Target, a cold-shock domain (CSD) protein: MTTGTVKKLVSDRGFGFITADDGKDYFFHRDGLDRSLDFDRLSGGEKVTFEVESSPRGPRAAKVSAA

Starting binder, a nanobody: QVQLVESGGGSVQAGGSLRLSCAASGNLSSFKLLGWFRQAPGKEREGVAALRTSDGSTYYADSVKGRFTVSLDNAKNTVYLQMNSLKPEDTALYYCAASNIFREDHVFWDEIYAYWGQGTQVTVSA

Co-folded model of the target and the binder:
Amino acid sequence: MTTGTVKKLVSDRGFGFITADDGKDYFFHRDGLDRSLDFDRLSGGEKVTFEVESSPRGPRAAKVSAA
Amino acid sequence: QVQLVESGGGSVQAGGSLRLSCAASGNLSSFKLLGWFRQAPGKEREGVAALRTSDGSTYYADSVKGRFTVSLDNAKNTVYLQMNSLKPEDTALYYCAASNIFREDHVFWDEIYAYWGQGTQVTVSA
Repeated sequence: MTTGTVKKLVSDRGFGFITADDGKDYFFHRDGLDRSLDFDRLSGGEKVTFEVESSPRGPRAAKVSAA
Repeated sequence: QVQLVESGGGSVQAGGSLRLSCAASGNLSSFKLLGWFRQAPGKEREGVAALRTSDGSTYYADSVKGRFTVSLDNAKNTVYLQMNSLKPEDTALYYCAASNIFREDHVFWDEIYAYWGQGTQVTVSA
């Protein structure tokens, strides 16, 4: 369980980035949000919790929930 | 709408070199990130090289480090991929792409690239 803040949203393309409390950035897709969040209502600055998924392409956030 | 067109693909024997070019209808230096991707038959598309336009920083997949070089020529509005010491596993359709988003740890996530070329075929025979 990792905590961070939504920092960058690309609303028309359905993805964004979360900066974790340790300063690390994570990619998330709208399909990675759980039911506590609505991608279309995000504006940046929301506190979230998520699971880390590592990949050679860069880190991703999964199961993103309101904190 | 920006159009990207790759050229310079072809067939070459292993150990050879090719230089790919990507021309654009709009100013390439106005993007934050320029990238080269490739897709081999039966495989997922993968990032190969990327260039951050603001400071010229370059990024490479481990499989191509030391062999490939990405560069931007602002006067010609063209991004290049110099490919040296080519191997049969480099055989793929190569795409150039452009993004208005830069995240250092995510330069090879295709989702961040909004503009893509049609691709140019590179074939490396043993």

The site is a strand surface carrying the target's aromatic F15, F17 and F27, bordered by K8, D25, R13 and the loop from P56 to P59. The binder meets it with its CDR3 loop, using I101, R103, H106 and W109 through Y113. Numbering is sequential along each chain rather than by an antibody scheme. All structures and outcomes here are computed predictions, untested by experiment.

## Step 1: E111G

Does E111G leave the binder better or worse than the starting design?

Result: Worse, by prediction. The binder's E111 lies against target F15 and F27 and forms a salt bridge with R57. Glycine has no side chain for either job, and the variant finds no reliable placement.

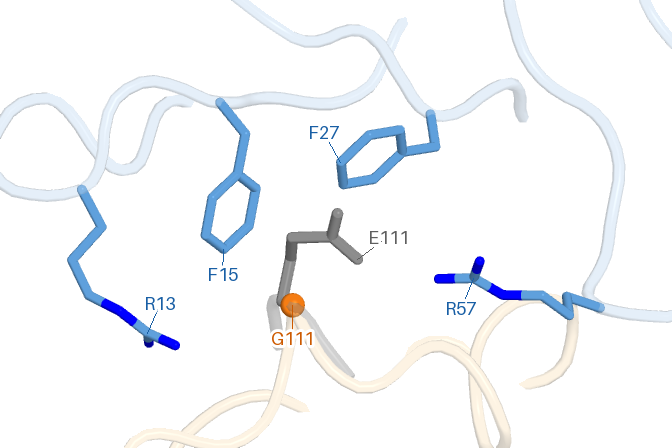
E111G laid onto the earlier pose near target R13, F15, F27 and R57, with the old side chain gray, the new one orange and target residues blue. In every panel, a dashed line is a polar contact in that particular model; only those that persist from model to model count as bonds in the text.

## Step 2: Y113L

Would the Y113L variant be expected to bind less well?

Result: Yes, it is predicted to, and its position becomes uncertain. Y113 hydrogen-bonds to target R13 through its backbone, which leucine could also do, so the contacts do not explain the loss.

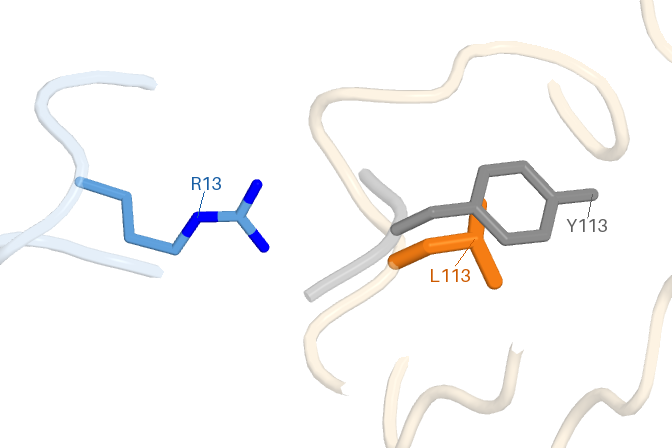
Y113L beside target R13.

## Step 3: D105H and F108Y

What would you anticipate from D105H with F108Y?

Result: A predicted improvement, and both edits carry forward. Before and after, these positions only graze the target's loop around R57. That arginine trades its salt bridge with binder E111 for one with framework E44. Neither edit can be credited alone.

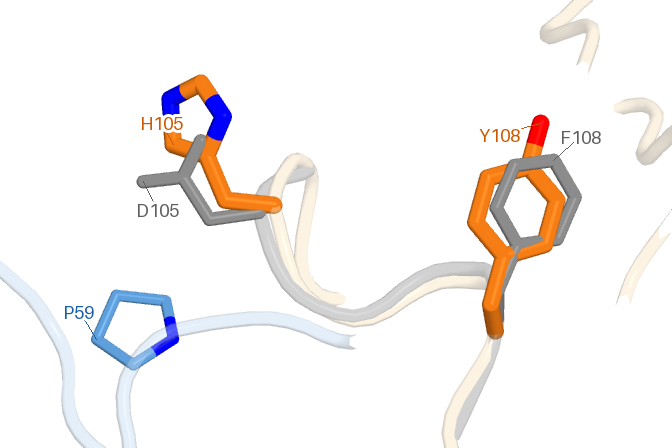
D105H and F108Y with target P59.

## Step 4: H106R and E111Q

Does H106R with E111Q outperform the best design so far?

Result: No, it falls far short in the prediction, with no dependable pose. H106 nestles among target F17, D25, F27, G58 and P59, where arginine may be too long. E111Q also removes a negative charge near the target's arginines. Either edit could be responsible.

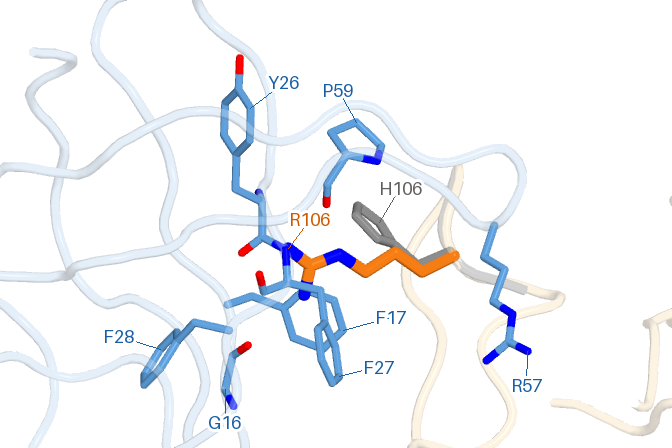
H106R laid onto the earlier pose, among target F17, Y26, F27, R57 and P59.

## Step 5: R103P

How would you rate R103P?

Result: Very harmful, according to the model, which cannot settle on a complex. R103 rests on target F17 and pairs with D25. Proline loses that reach and restricts the backbone, possibly distorting CDR3.

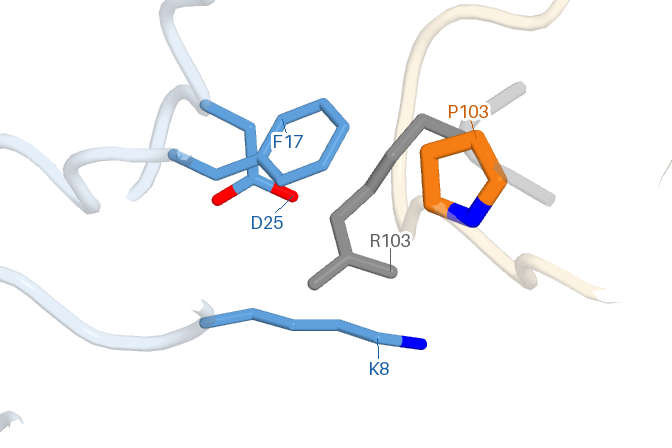
R103P near target K8, F17 and D25.

## Step 6: W109F

Is W109F predicted to make the binder weaker?

Result: No, it is predicted to be much stronger, and the edit is kept. Phenylalanine gives up tryptophan's hydrogen bond to the backbone of target R57, but still touches F27, R57 and R60 and adds G58. Binder H105 now meets P59, and E111 takes the R57 salt bridge back from E44. The smaller ring may let the loops sit together more comfortably.

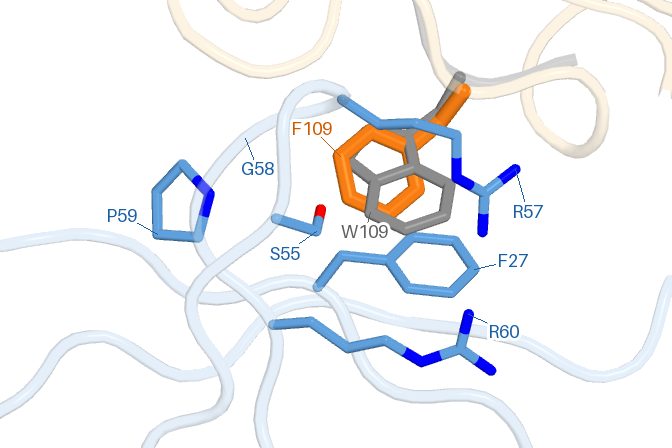
W109F with target F27, R57, G58 and R60.

## Step 7: R103N and H106M

With R103N and H106M together, how does the binder compare with the best design so far?

Result: It is far worse, as modelled. N103 keeps target F17 but loses K8, and a hydrogen bond replaces the D25 salt bridge. M106 still touches the aromatics, but cannot make histidine's hydrogen bonds to the backbone of target F27 and P59. The two effects cannot be separated here.

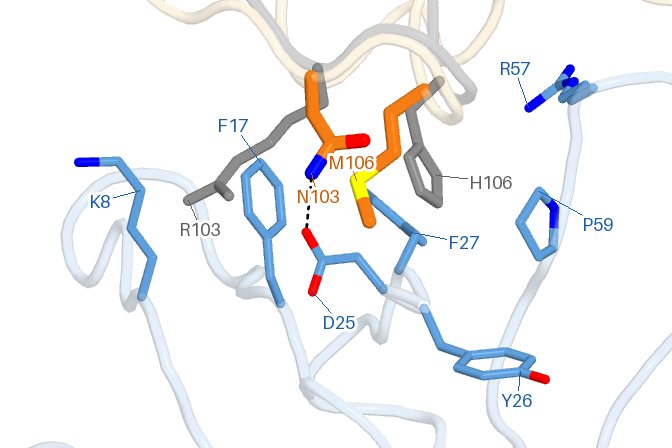
H106M and R103N with target K8, F17, D25, F27 and P59.

## Step 8: Y108H and I112W

Would you expect Y108H with I112W to bind less well?

Result: Yes, much less well by prediction, with no trustworthy placement. Y108 leans on target R57, while I112 sits on F15 and hydrogen-bonds through its backbone to R13. Tryptophan may crowd that spot, though Y108H could contribute too.

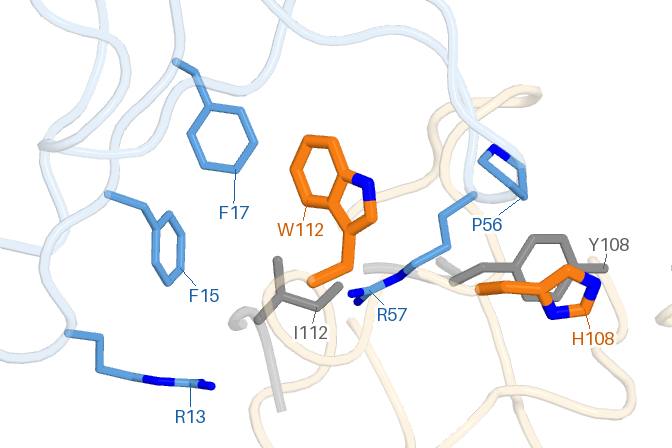
I112W and Y108H near target R13, F15, F17, P56 and R57.

## Step 9: H106N

What would you expect from H106N?

Result: A steep predicted decline. Asparagine hydrogen-bonds to the backbone of target D25 and F27, but loses the bond to P59 and packs only against F17. Histidine also packs against D25, F27 and P59, suggesting that this position needs the ring's shape as well as its polarity.

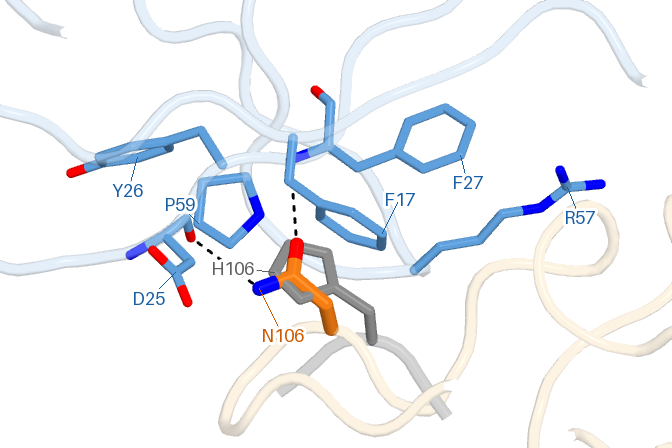
H106N among target F17, D25, F27 and P59.

## Step 10: R103E

Does R103E outperform the best design so far?

Result: No, the two are predicted to be on par, and arginine stays. Glutamate sits near the like charge of target D25, but forms salt bridges with K7 and K8 and still lies on F17. With charges of both signs nearby, this position seems to accept either.

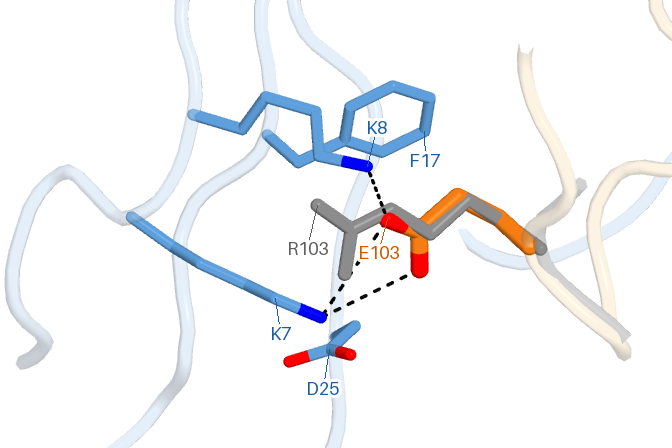
R103E with target K7, K8, F17 and D25.

## Step 11: I101A

How would you rate I101A?

Result: Most likely very harmful, as the predicted complex becomes unreliable. I101 covers target F15 with a branched hydrophobic side chain, and alanine is probably too short to do so.

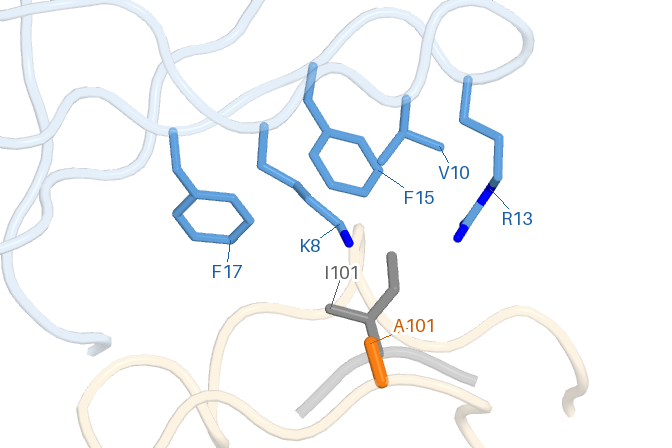
I101A near target V10, F15 and F17.

## Step 12: R103K

Is R103K expected to give a weaker binder?

Result: No, just an equivalent one by prediction, so R103 remains. Lysine loses touch with target K8 but preserves the F17 contact and D25 salt bridge. Like arginine and glutamate, it offers a flexible stem with a charged tip.

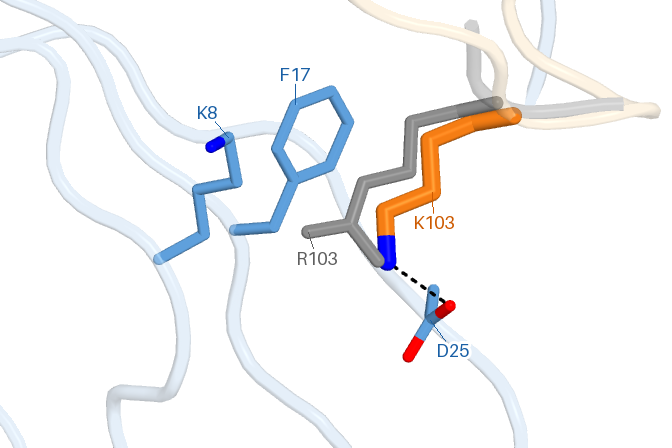
R103K with target K8, F17 and D25.

## Step 13: E111P

Where does E111P leave the binder, relative to the best design so far?

Result: Much worse off in the model, which yields no convincing pose. Here E111 touches target F15 and F27 and pairs with R57. Proline removes the charge and may also bend the loop away from this surface.

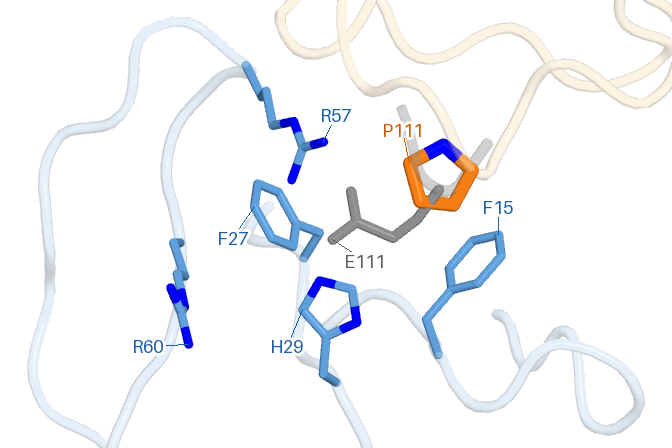
E111P near target F15, F27, R57 and R60.

## Step 14: F109N

Would the F109N variant be predicted to bind less well?

Result: No, it is expected to bind better, and it becomes the best design so far. Asparagine touches only target R57, giving up F27, G58 and R60. The binder's framework now engages R57 through an E44 salt bridge and the backbone of R45, and I101 reaches F17. This rearrangement may outweigh the losses, which include H106's hydrogen bonds to the backbone of target F27 and P59.

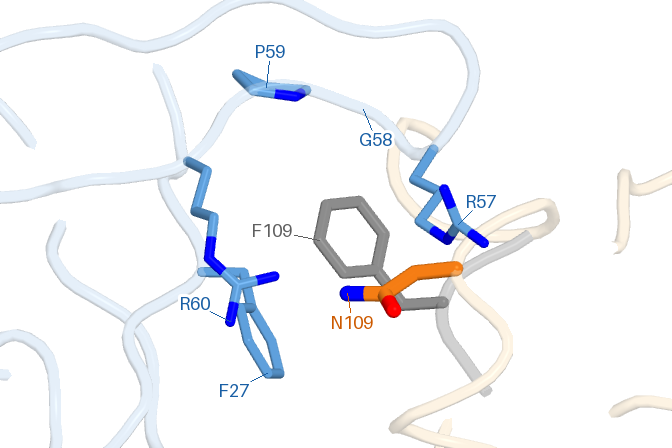
F109N with target F27, R57, G58 and R60.

## Step 15: N109Q

What would you anticipate from N109Q?

Result: A large predicted decline. Longer by one carbon, Q109 reaches target F27 and makes a backbone-to-backbone hydrogen bond with R57. However, binder I112 loses F27 and its bond to R13, and I101 loses F17. The extra length appears to unseat these neighbours.

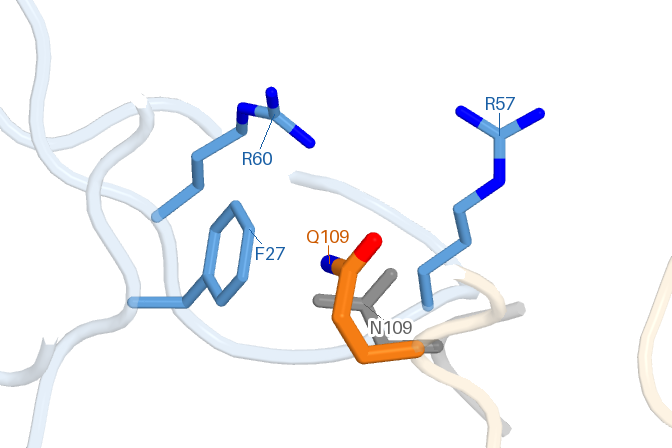
N109Q with target F27, R57 and R60.

## Step 16: E111Y

Does E111Y outperform the best design so far?

Result: No, it is predicted to underperform. Tyrosine keeps target R13 and F27 and adds H29, but forfeits the salt bridge that E111 now makes with R60. Binder I101 and I112 also lose contact with F17 and F27, respectively. Added ring contact seems a poor substitute for the charge.

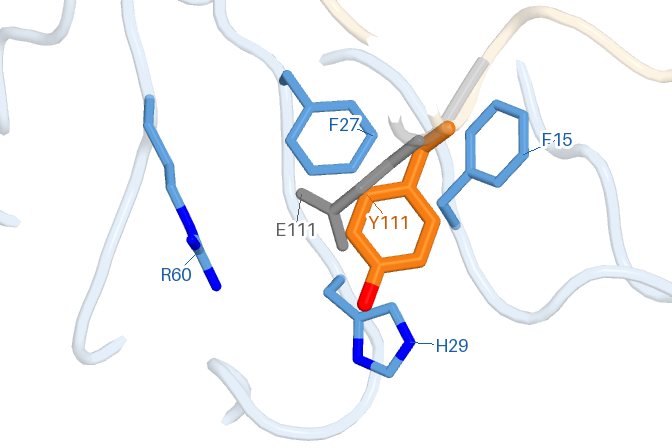
E111Y with target F15, F27, H29 and R60.

## Step 17: N109Y

How would you rate N109Y?

Result: Harmful, the model suggests. Tyrosine lies against target F27, R57 and G58 and hydrogen-bonds to the G58 backbone. Yet binder E44 and R45 release R57, and I101 leaves F17. A ring here seems to undo the arrangement that asparagine allows.

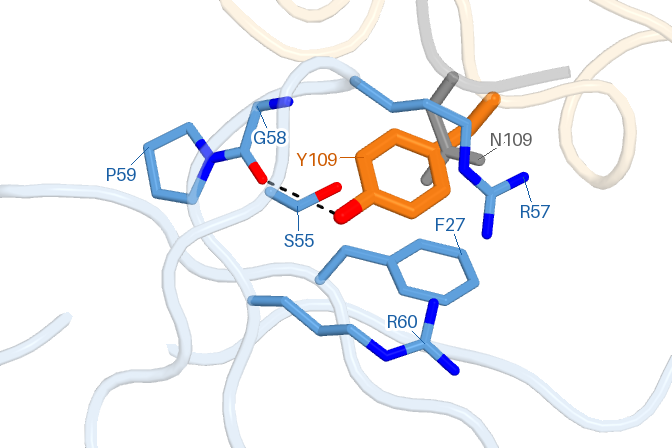
N109Y with target F27, R57, G58 and R60.

## Step 18: Y108D

Is Y108D predicted to weaken the binder?

Result: Yes, the predicted weakening is large. Y108 only brushes target P56 and R57, and aspartate only brushes R57, so direct contacts do not explain it. The ring may help shape CDR3.

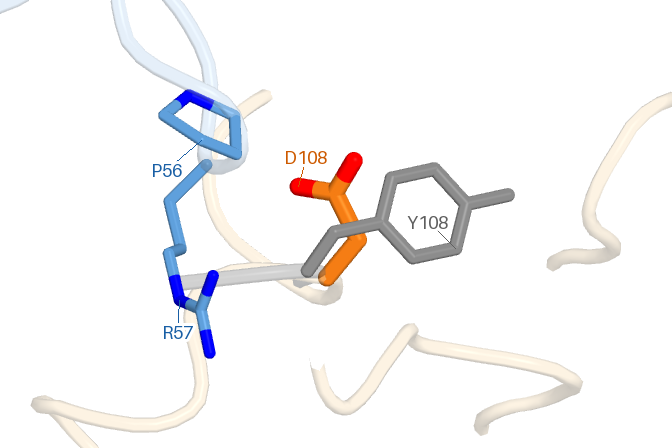
Y108D beside target P56 and R57.

## What this target wants

The best design overall comes from step 14. It carries D105H, F108Y and W109N, and is predicted to bind far better than the start.

Final sequence: QVQLVESGGGSVQAGGSLRLSCAASGNLSSFKLLGWFRQAPGKEREGVAALRTSDGSTYYADSVKGRFTVSLDNAKNTVYLQMNSLKPEDTALYYCAASNIFREHHVYNDEIYAYWGQGTQVTVSA

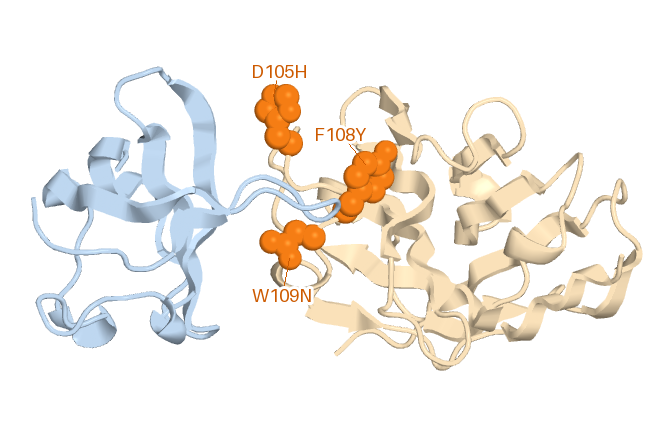
The final complex, with the target pale blue, the binder pale orange and side chains that differ from the start as orange spheres.

The predictions favor covering the target's F15, F17 and F27 with isoleucines at binder positions 101 and 112 and histidine at 106, whose ring both packs and hydrogen-bonds. They also favor acidic side chains facing the target's arginines: binder E44 and D110 at R57, and E111 at R60. The backbone of binder residues 111 to 113 holds target R13.

Binder position 103 does about equally well with arginine, lysine or glutamate lying across target F17. Position 109 does best with a short, polar asparagine, while tyrosines at 108 and 113 are worth keeping despite little side-chain contact.

The predictions argue against proline at 103 or 111, shrinking I101, replacing H106, removing the charge at 111, placing aspartate at 108, and using glutamine or a ring at 109. More contact from a single residue is no gain when it costs its neighbours theirs.